# Fitting a minibinder to YmgB/AriR

A protein surface that mixes oily side chains with charged ones poses a chemical problem. Covering the nonpolar parts frees water, but covering a charge is costly unless a partner replaces the water it loses. The bacterial biofilm development protein YmgB/AriR presents such a surface, mostly on helices, and the binder here is a 94-residue miniprotein.

Target sequence: MTAYYETNPDSHFYAYMQDKSVEQSLSTDEKTERKMEAINTLAIWGLENMEFTPDEQNYLIYAFINDLDSDVVLNKLLENRESQ

Starting binder: SKIKVIKRILEVLGFFLNSGLVEIKDKDKKKAAKKAVKEAKKIIKKIEKLAKDDNAEEAAKKVEKLLEFLKKNGFEKQFEYDIDKLRDALEAAQ

In silico complex, binder last:
């Protein structure tokens, strides 16, 4: 799979995106659909001045593809914002 | 299927509404917004249940309630096209 997410070792989210134990056993078709929905939503939010960094966008796409708990995702975003 | 399309739109709304809370820096405003997102998620669950029960007319009424909620809380523009897609999917189901 040509990954939409980056493997940037300097990203705050890098370790979270390497943990295979949290990944859902969704089909390739389902993951592709979820990926496109996340990309489209983030693109629209960028037009509405929602300011996610590229690293945050990459993590949000990863998280939505794998159906991660939105409260867990929010906490990771907040941790990143506090470390900045 | 129409139910799969409806479910996917509702999942996007719930997930990204919660993620948007990161943009709120004021602690009191964030707490109020978190409560508001929790209430929006309840409306989203009701819409999904109504659509699954083949009650598209009542689901569509709840979508309008969700839109008014999003407008009140400043999320209308971020989700305008998702709401329009949801309306279209529910109208086609009627």

All structures and outcomes here are computed rather than measured, so read every effect on binding as a prediction.

At the start, the binder's helix 1 lays Val12, Phe15, Phe16 and Val22 along the target, with charged residues on either side, while helix 4 reaches the target's Glu37, Ile44, Trp45 and Glu48. Each design mutates the baseline, meaning the best binder so far, and is compared with it.

## Design 1: E23F

Relative to the starting baseline, E23F is predicted to make a better binder. Glu23, on the binder's helix 1, lies against the target's Met50 and forms a salt bridge with its Arg81. Phenylalanine gives up that bridge but covers the target's Trp45 and the loop residues Met50, Glu51 and Phe52. Burying this largely nonpolar patch is probably worth more than the ion pair. E23F joins the baseline.

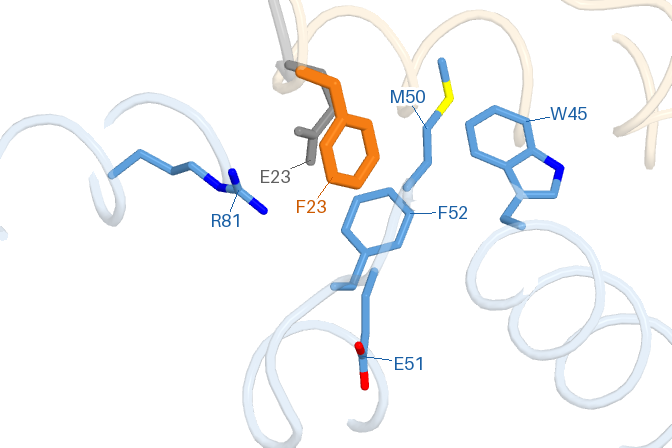
E23F beside the target's Trp45, Met50, Glu51, Phe52 and Arg81, with the old side chain gray, the new one orange and target residues blue. Throughout, dashed lines are the polar contacts of just the one model drawn; the discussion ignores those that don't recur across predictions.

## Design 2: F16H

For F16H, the predicted outcome is a large loss of affinity. Phe16, in the binder's helix 1, sits against the target's Ala38, Thr41, Leu42 and Phe64. Histidine leaves these partners for Trp45 and Met50, and hydrogen-bonds to Trp45 and Glu48. The binder's Lys4 and Arg8 also lose salt bridges. The new hydrogen bonds apparently cannot repay the lost hydrophobic packing, and Phe16 stays.

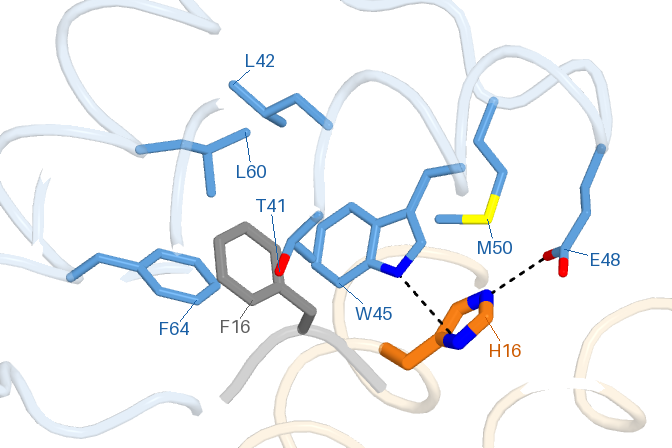
F16H among the target's Thr41, Leu42, Trp45, Glu48 and Phe64.

## Design 3: F23K

With F23K, interaction with the target is expected to be disfavoured. Lysine still touches the target's Met50 and hydrogen-bonds to the Glu51 backbone, but it loses Trp45 and Phe52 and brings a positive charge near Arg81. Both reduced coverage and repulsion could contribute. The baseline keeps Phe23.

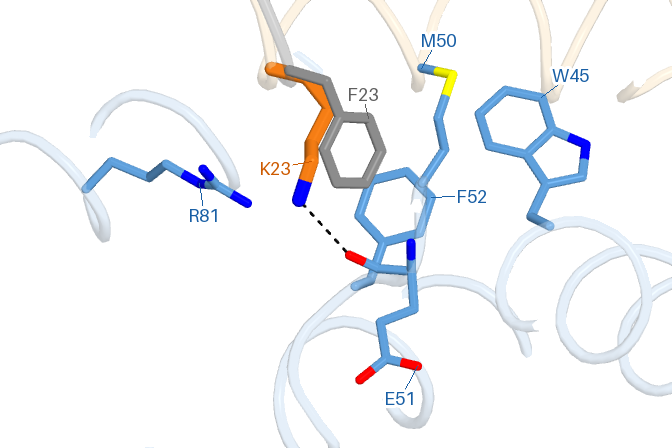
F23K with the target's Trp45, Met50, Glu51, Phe52 and Arg81.

## Design 4: F75M

F75M versus the baseline comes out about equal in modelled binding. Phe75, on the binder's helix 4, rests on the target's Trp45 and Met50, whereas methionine holds only Trp45. A flexible nonpolar chain seems an adequate substitute for the ring, but with no gain it is not adopted.

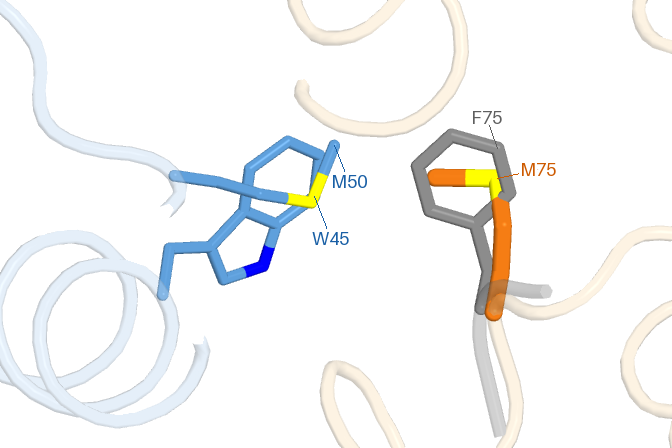
F75M next to the target's Trp45 and Met50.

## Design 5: K41M

Compared with the baseline, K41M gives an equivalent binder in the prediction. From the binder's helix 2, Lys41 hydrogen-bonds to the target's Ser70 and pairs with its Asp71. Methionine only grazes Ser70, which gains a hydrogen bond from the binder's Asn18. That exchange, or competition from water, may explain why the lysine is hardly missed. The baseline is unchanged.

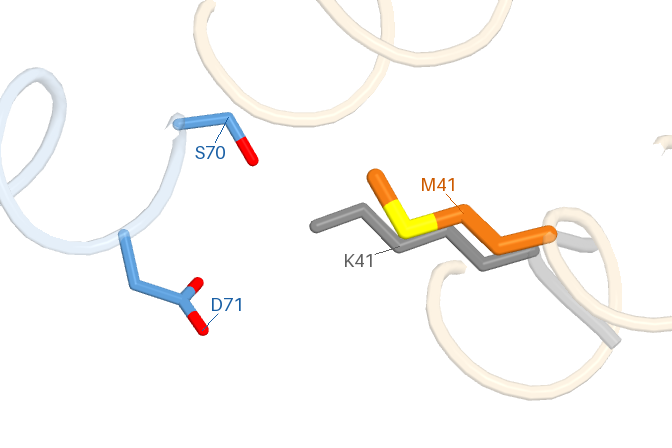
K41M near the target's Ser70 and Asp71.

## Design 6: I6V

The prediction for I6V is essentially no change in affinity. Although position 6 belongs to the binder's helix 1, neither isoleucine nor valine makes lasting contact with the target. Trimming one carbon leaves the interface alone, and Ile6 is retained.

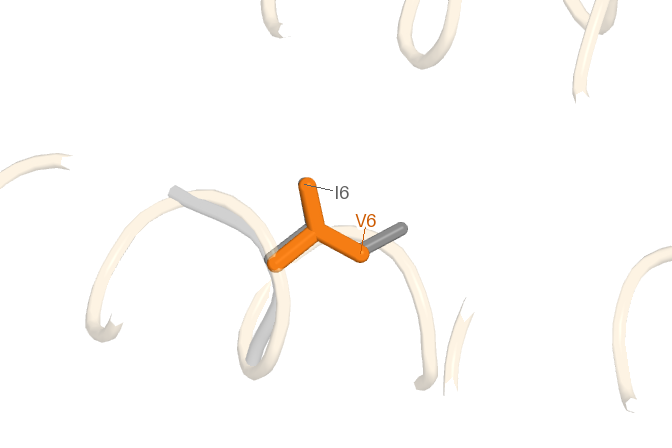
I6V, with no target residue close enough to be drawn.

## Design 7: K4M

Under K4M, modelled interaction with the target is about the same. Lys4, early in the binder's helix 1, forms a salt bridge with the target's Glu30, while methionine finds no steady partner. Ion pairs at an interface's edge often add little, because water solvates both charges well. The mutation is set aside.

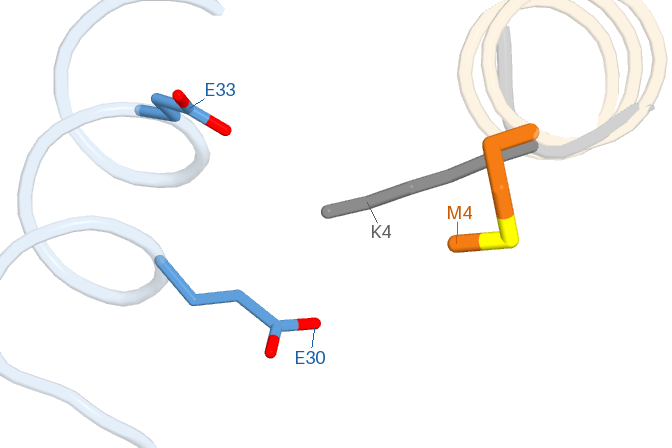
K4M opposite the target's Glu30 and Glu33.

## Design 8: S19G/F23E/R87M

S19G/F23E/R87M versus the baseline is far worse in predicted binding. Beforehand, the binder's Ser19 lightly brushes the target's Phe52, Leu60, Val73, Leu74 and Leu77, Phe23 covers the Trp45 patch, and Arg87 on helix 4 has no steady contact.

The mutant cannot be placed reliably on the target, so there are no new contacts to interpret. F23E undoes the earlier gain and glycine can destabilize a helix, but the blame cannot be apportioned. All three are dropped.

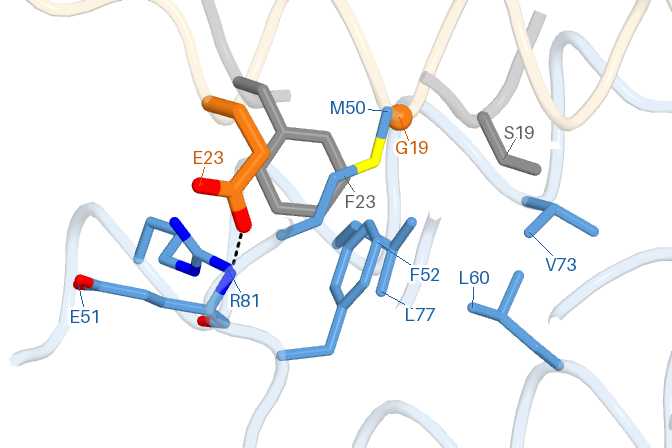
F23E and S19G with the target's Met50, Phe52, Leu60, Val73, Leu77 and Arg81.

## Design 9: E11K/F23L/Q78A

Relative to the baseline, E11K/F23L/Q78A is predicted to bind about equally well. On the binder's helix 1, Lys11 trades a salt bridge with the target's Arg34 for one with Asp67, swapping which of those neighbours repels it. Leu23 keeps the target's Trp45, Met50 and Phe52. On helix 4, Ala78 keeps Trp45 but releases Glu48 and Met50.

Leucine may preserve what matters about phenylalanine, although opposing effects could cancel within the trio. None is carried forward.

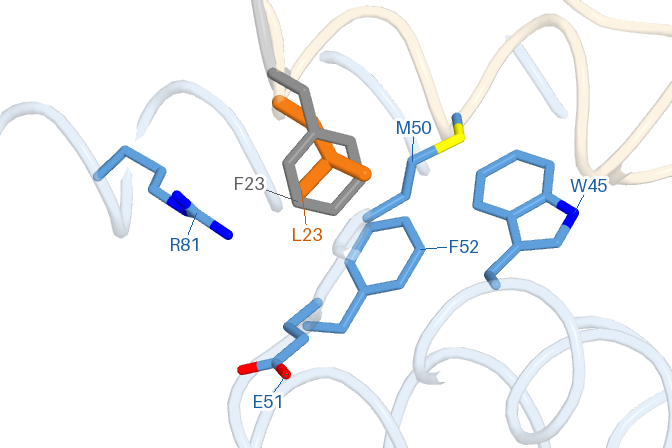
F23L against the target's Trp45, Met50, Glu51 and Phe52.

## Design 10: F23D

For F23D, the predicted outcome is a loss of affinity. Aspartate touches the target's Met50 and restores a salt bridge to Arg81, but leaves Trp45, Glu51 and Phe52. Since even an attractive charge falls short, nonpolar coverage looks like the main requirement here. Phe23 remains.

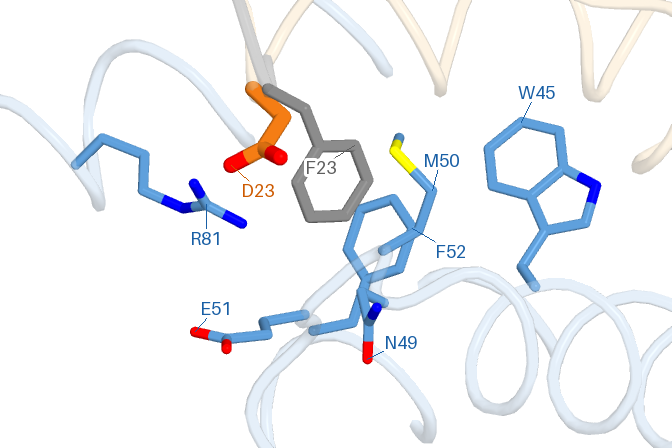
F23D with the target's Trp45, Met50, Phe52 and Arg81.

## Design 11: F75L

With F75L, interaction with the target is expected to be largely unaffected. Leucine keeps the target's Met50 and loses Trp45, the reverse of methionine at this binder position. Neither contact seems essential by itself, perhaps because the binder's Phe23 covers both residues. The baseline keeps Phe75.

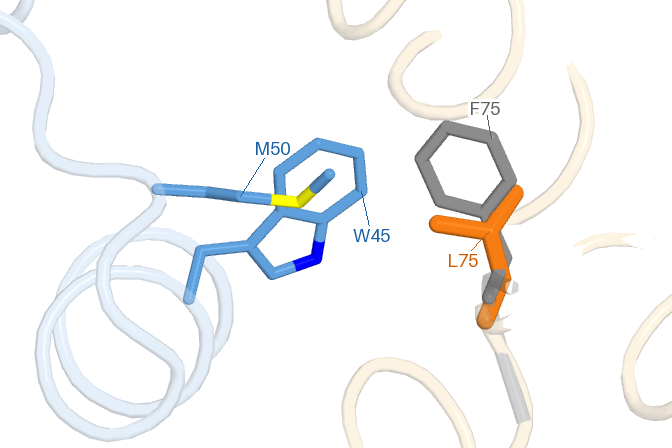
F75L beside the target's Trp45 and Met50.

## Design 12: V22T

V22T versus the baseline is roughly a tie in computed binding. Val22, on the binder's helix 1, meets the target's Phe52, Leu77, Leu78 and Arg81. Threonine, similar in shape but bearing a hydroxyl, retains only the leucines. That seems to suffice, but brings no advantage, so Val22 stays.

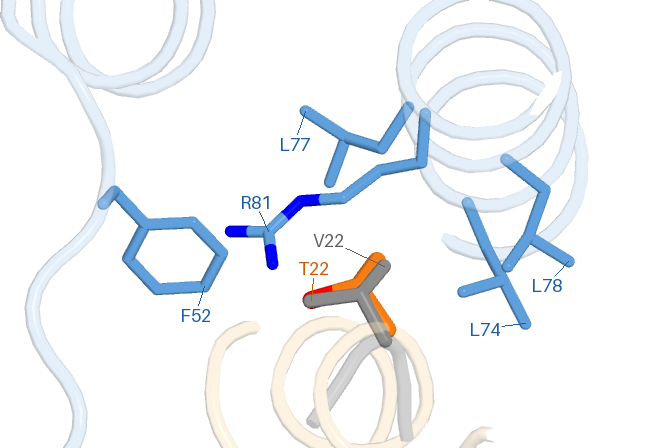
V22T among the target's Phe52, Leu77, Leu78 and Arg81.

## Design 13: N18R

Compared with the baseline, N18R is predicted to make an equivalent binder. Asn18, on the binder's helix 1, hydrogen-bonds to the target's Ser70 backbone and to Asp71. Arginine lies along Ser70 and Leu74 and forms a salt bridge with Asp71, while the binder's Lys41 loses its own. The acid may simply be changing partners, and the mutation is not kept.

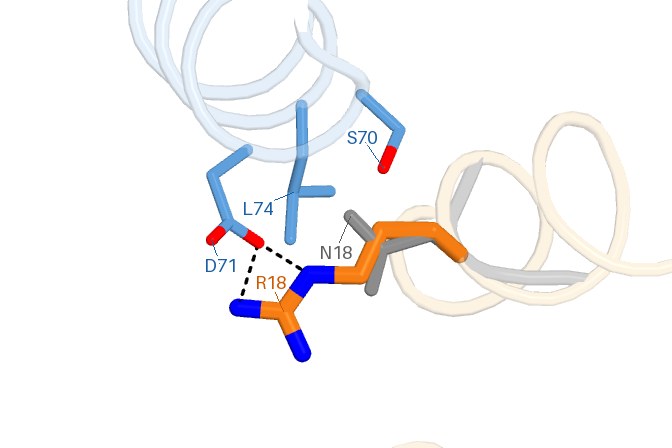
N18R near the target's Ser70, Asp71 and Leu74.

## Design 14: K85R

The prediction for K85R is a gain of affinity. In the baseline, Lys85 on the binder's helix 4 scarcely reaches the target's Glu37. Arginine forms a salt bridge with it, and the binder's Tyr81 regains contact with the target's Ile44. The charge is unchanged, so the benefit probably comes from the reach and hydrogen-bonding geometry of the guanidinium group. K85R joins E23F in the baseline.

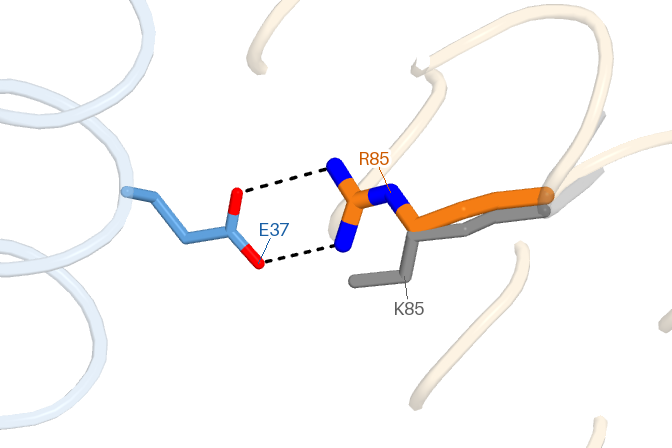
K85R facing the target's Glu37.

## Design 15: N18V

Under N18V, modelled interaction with the target is essentially unaffected. Valine gives up the hydrogen bonds to the target's Ser70 and Asp71 and instead nestles against Ser70 and Leu74. Polar bonding and nonpolar contact appear to be of similar value here. The baseline keeps Asn18.

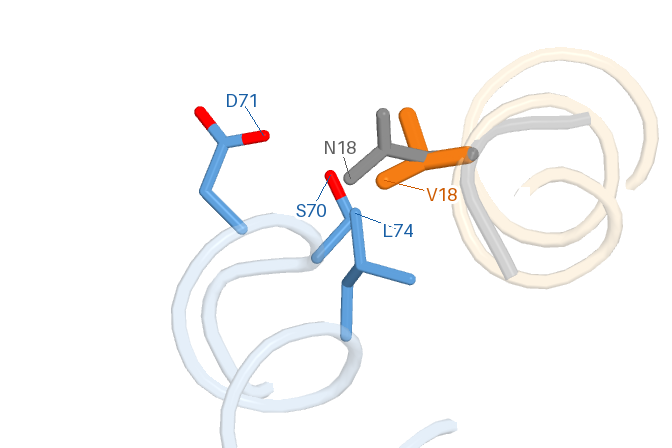
N18V with the target's Ser70, Asp71 and Leu74.

## Design 16: F23R

F23R versus the baseline is worse in predicted binding. Arginine only skims the target's Met50, Glu51 and Arg81, abandoning Trp45 and Phe52. The binder's Phe75 also loses the target's Trp45 and Met50. As with the other charged residues tried here, the likely cost is a poorly covered nonpolar patch. Phe23 is retained.

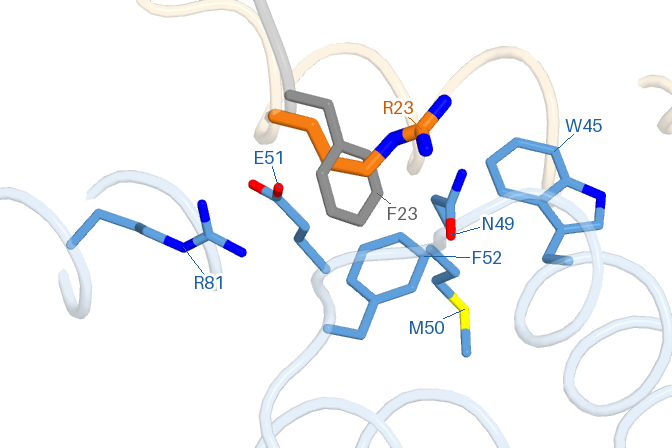
F23R beside the target's Trp45, Met50, Glu51, Phe52 and Arg81.

## Design 17: V12W/F15Q/N18T

Relative to the baseline, V12W/F15Q/N18T is predicted to make a much poorer binder. All three lie on the binder's helix 1. Trp12 keeps the target's Glu37 and Phe64 and adds Ala38 and a hydrogen bond to Thr41. Gln15 hydrogen-bonds to the target's Leu68 backbone but loses phenylalanine's contacts with Leu60, Ala63 and Phe64. Thr18 exchanges hydrogen bonds for packing against Ser70 and Leu74.

Losing the binder's Phe15 is a plausible cause, as is crowding by tryptophan, but neither is tested alone. The set is discarded.

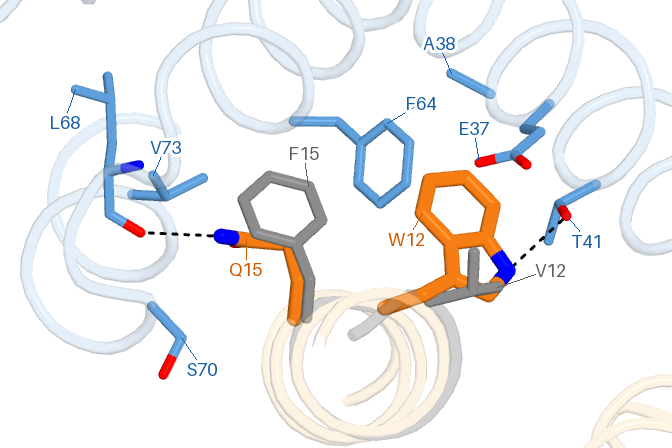
F15Q and V12W with the target's Glu37, Thr41, Phe64, Leu68, Ser70 and Val73.

## Design 18: K41M

For K41M, now on the baseline containing Arg85, the predicted outcome is again no real change in affinity. The binder's Lys41 here offers just a hydrogen bond to the target's Ser70, which methionine reduces to a glancing touch. This contact seems dispensable in both backgrounds, and the baseline stands.

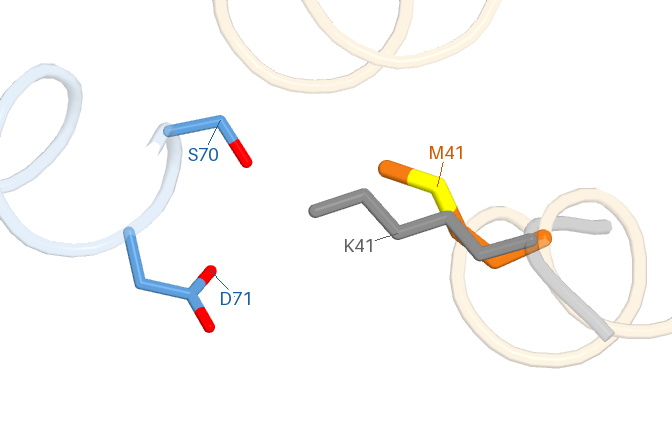
K41M alongside the target's Ser70 and Asp71.

## Design 19: R8T/N18V/S19V

With R8T/N18V/S19V, interaction with the target is expected to be favoured. On the binder's helix 1, Thr8 keeps contact with the target's Glu37 and sheds both arginine's salt bridges to Glu30 and Glu33 and its repulsion from Arg34. Val18 replaces hydrogen bonds with packing on Ser70, Asp71 and Leu74. Val19 settles onto the target's Leu60, Val73 and Leu77, which serine only brushed.

N18V alone was neutral, so fuller hydrophobic packing at position 19, relief of repulsion at position 8, or the combination may be responsible. All three are carried forward.

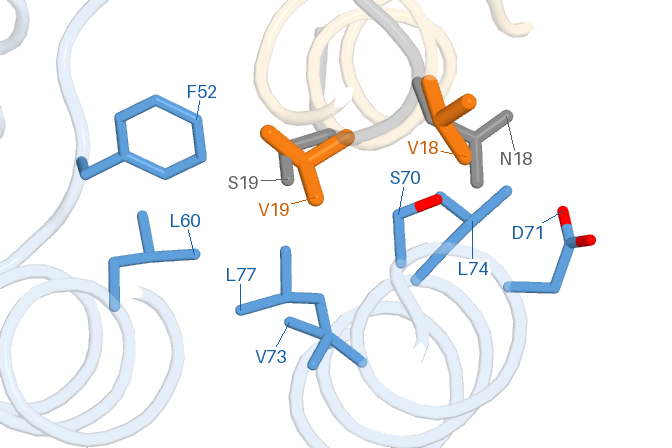
S19V and N18V with the target's Leu60, Ser70, Asp71, Val73, Leu74 and Leu77.

## The resulting binder

The best design overall is R8T/N18V/S19V/E23F/K85R. It is predicted to bind far better than the starting binder, with a confidently modelled interface.

Final binder: SKIKVIKTILEVLGFFLVVGLVFIKDKDKKKAAKKAVKEAKKIIKKIEKLAKDDNAEEAAKKVEKLLEFLKKNGFEKQFEYDIDRLRDALEAAQ

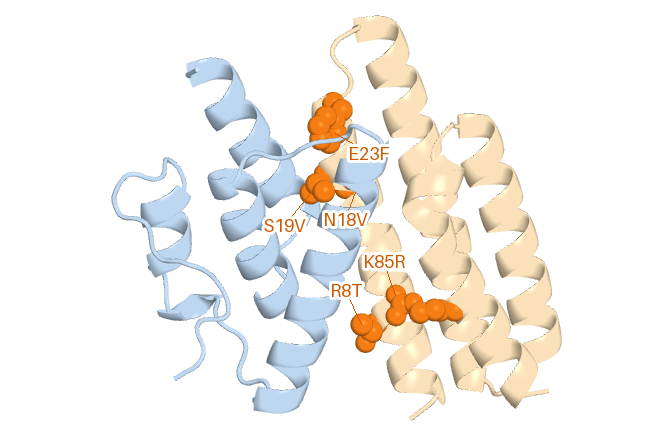
The whole final complex, with the target pale blue, the binder pale orange and side chains that differ from the start as orange spheres.

## What the target wants

The predictions favor a continuous nonpolar face on the binder's helix 1. Phe16 covers the target's Ala38, Thr41, Leu42 and Trp45, while Phe15 covers Leu60, Ala63, Phe64 and Val73. Position 23 needs a sizeable hydrophobic side chain over the target's Trp45, Met50 and Phe52, with phenylalanine the best supported. Valines at 12, 19 and 22 complete this face, although Val19 is favored only as part of a set.

On helix 4, the predictions favor arginine at 85, paired with the target's Glu37. Binder positions 4, 6, 18, 22, 41 and 75 tolerate the single substitutions tried.

The changes to avoid are a charge of either sign at binder position 23, histidine at 16 and, less certainly, glutamine at 15, tryptophan at 12 or glycine at 19. In these models, a new hydrogen bond or salt bridge is a poor trade when it costs an aromatic ring its place on the target's nonpolar surface.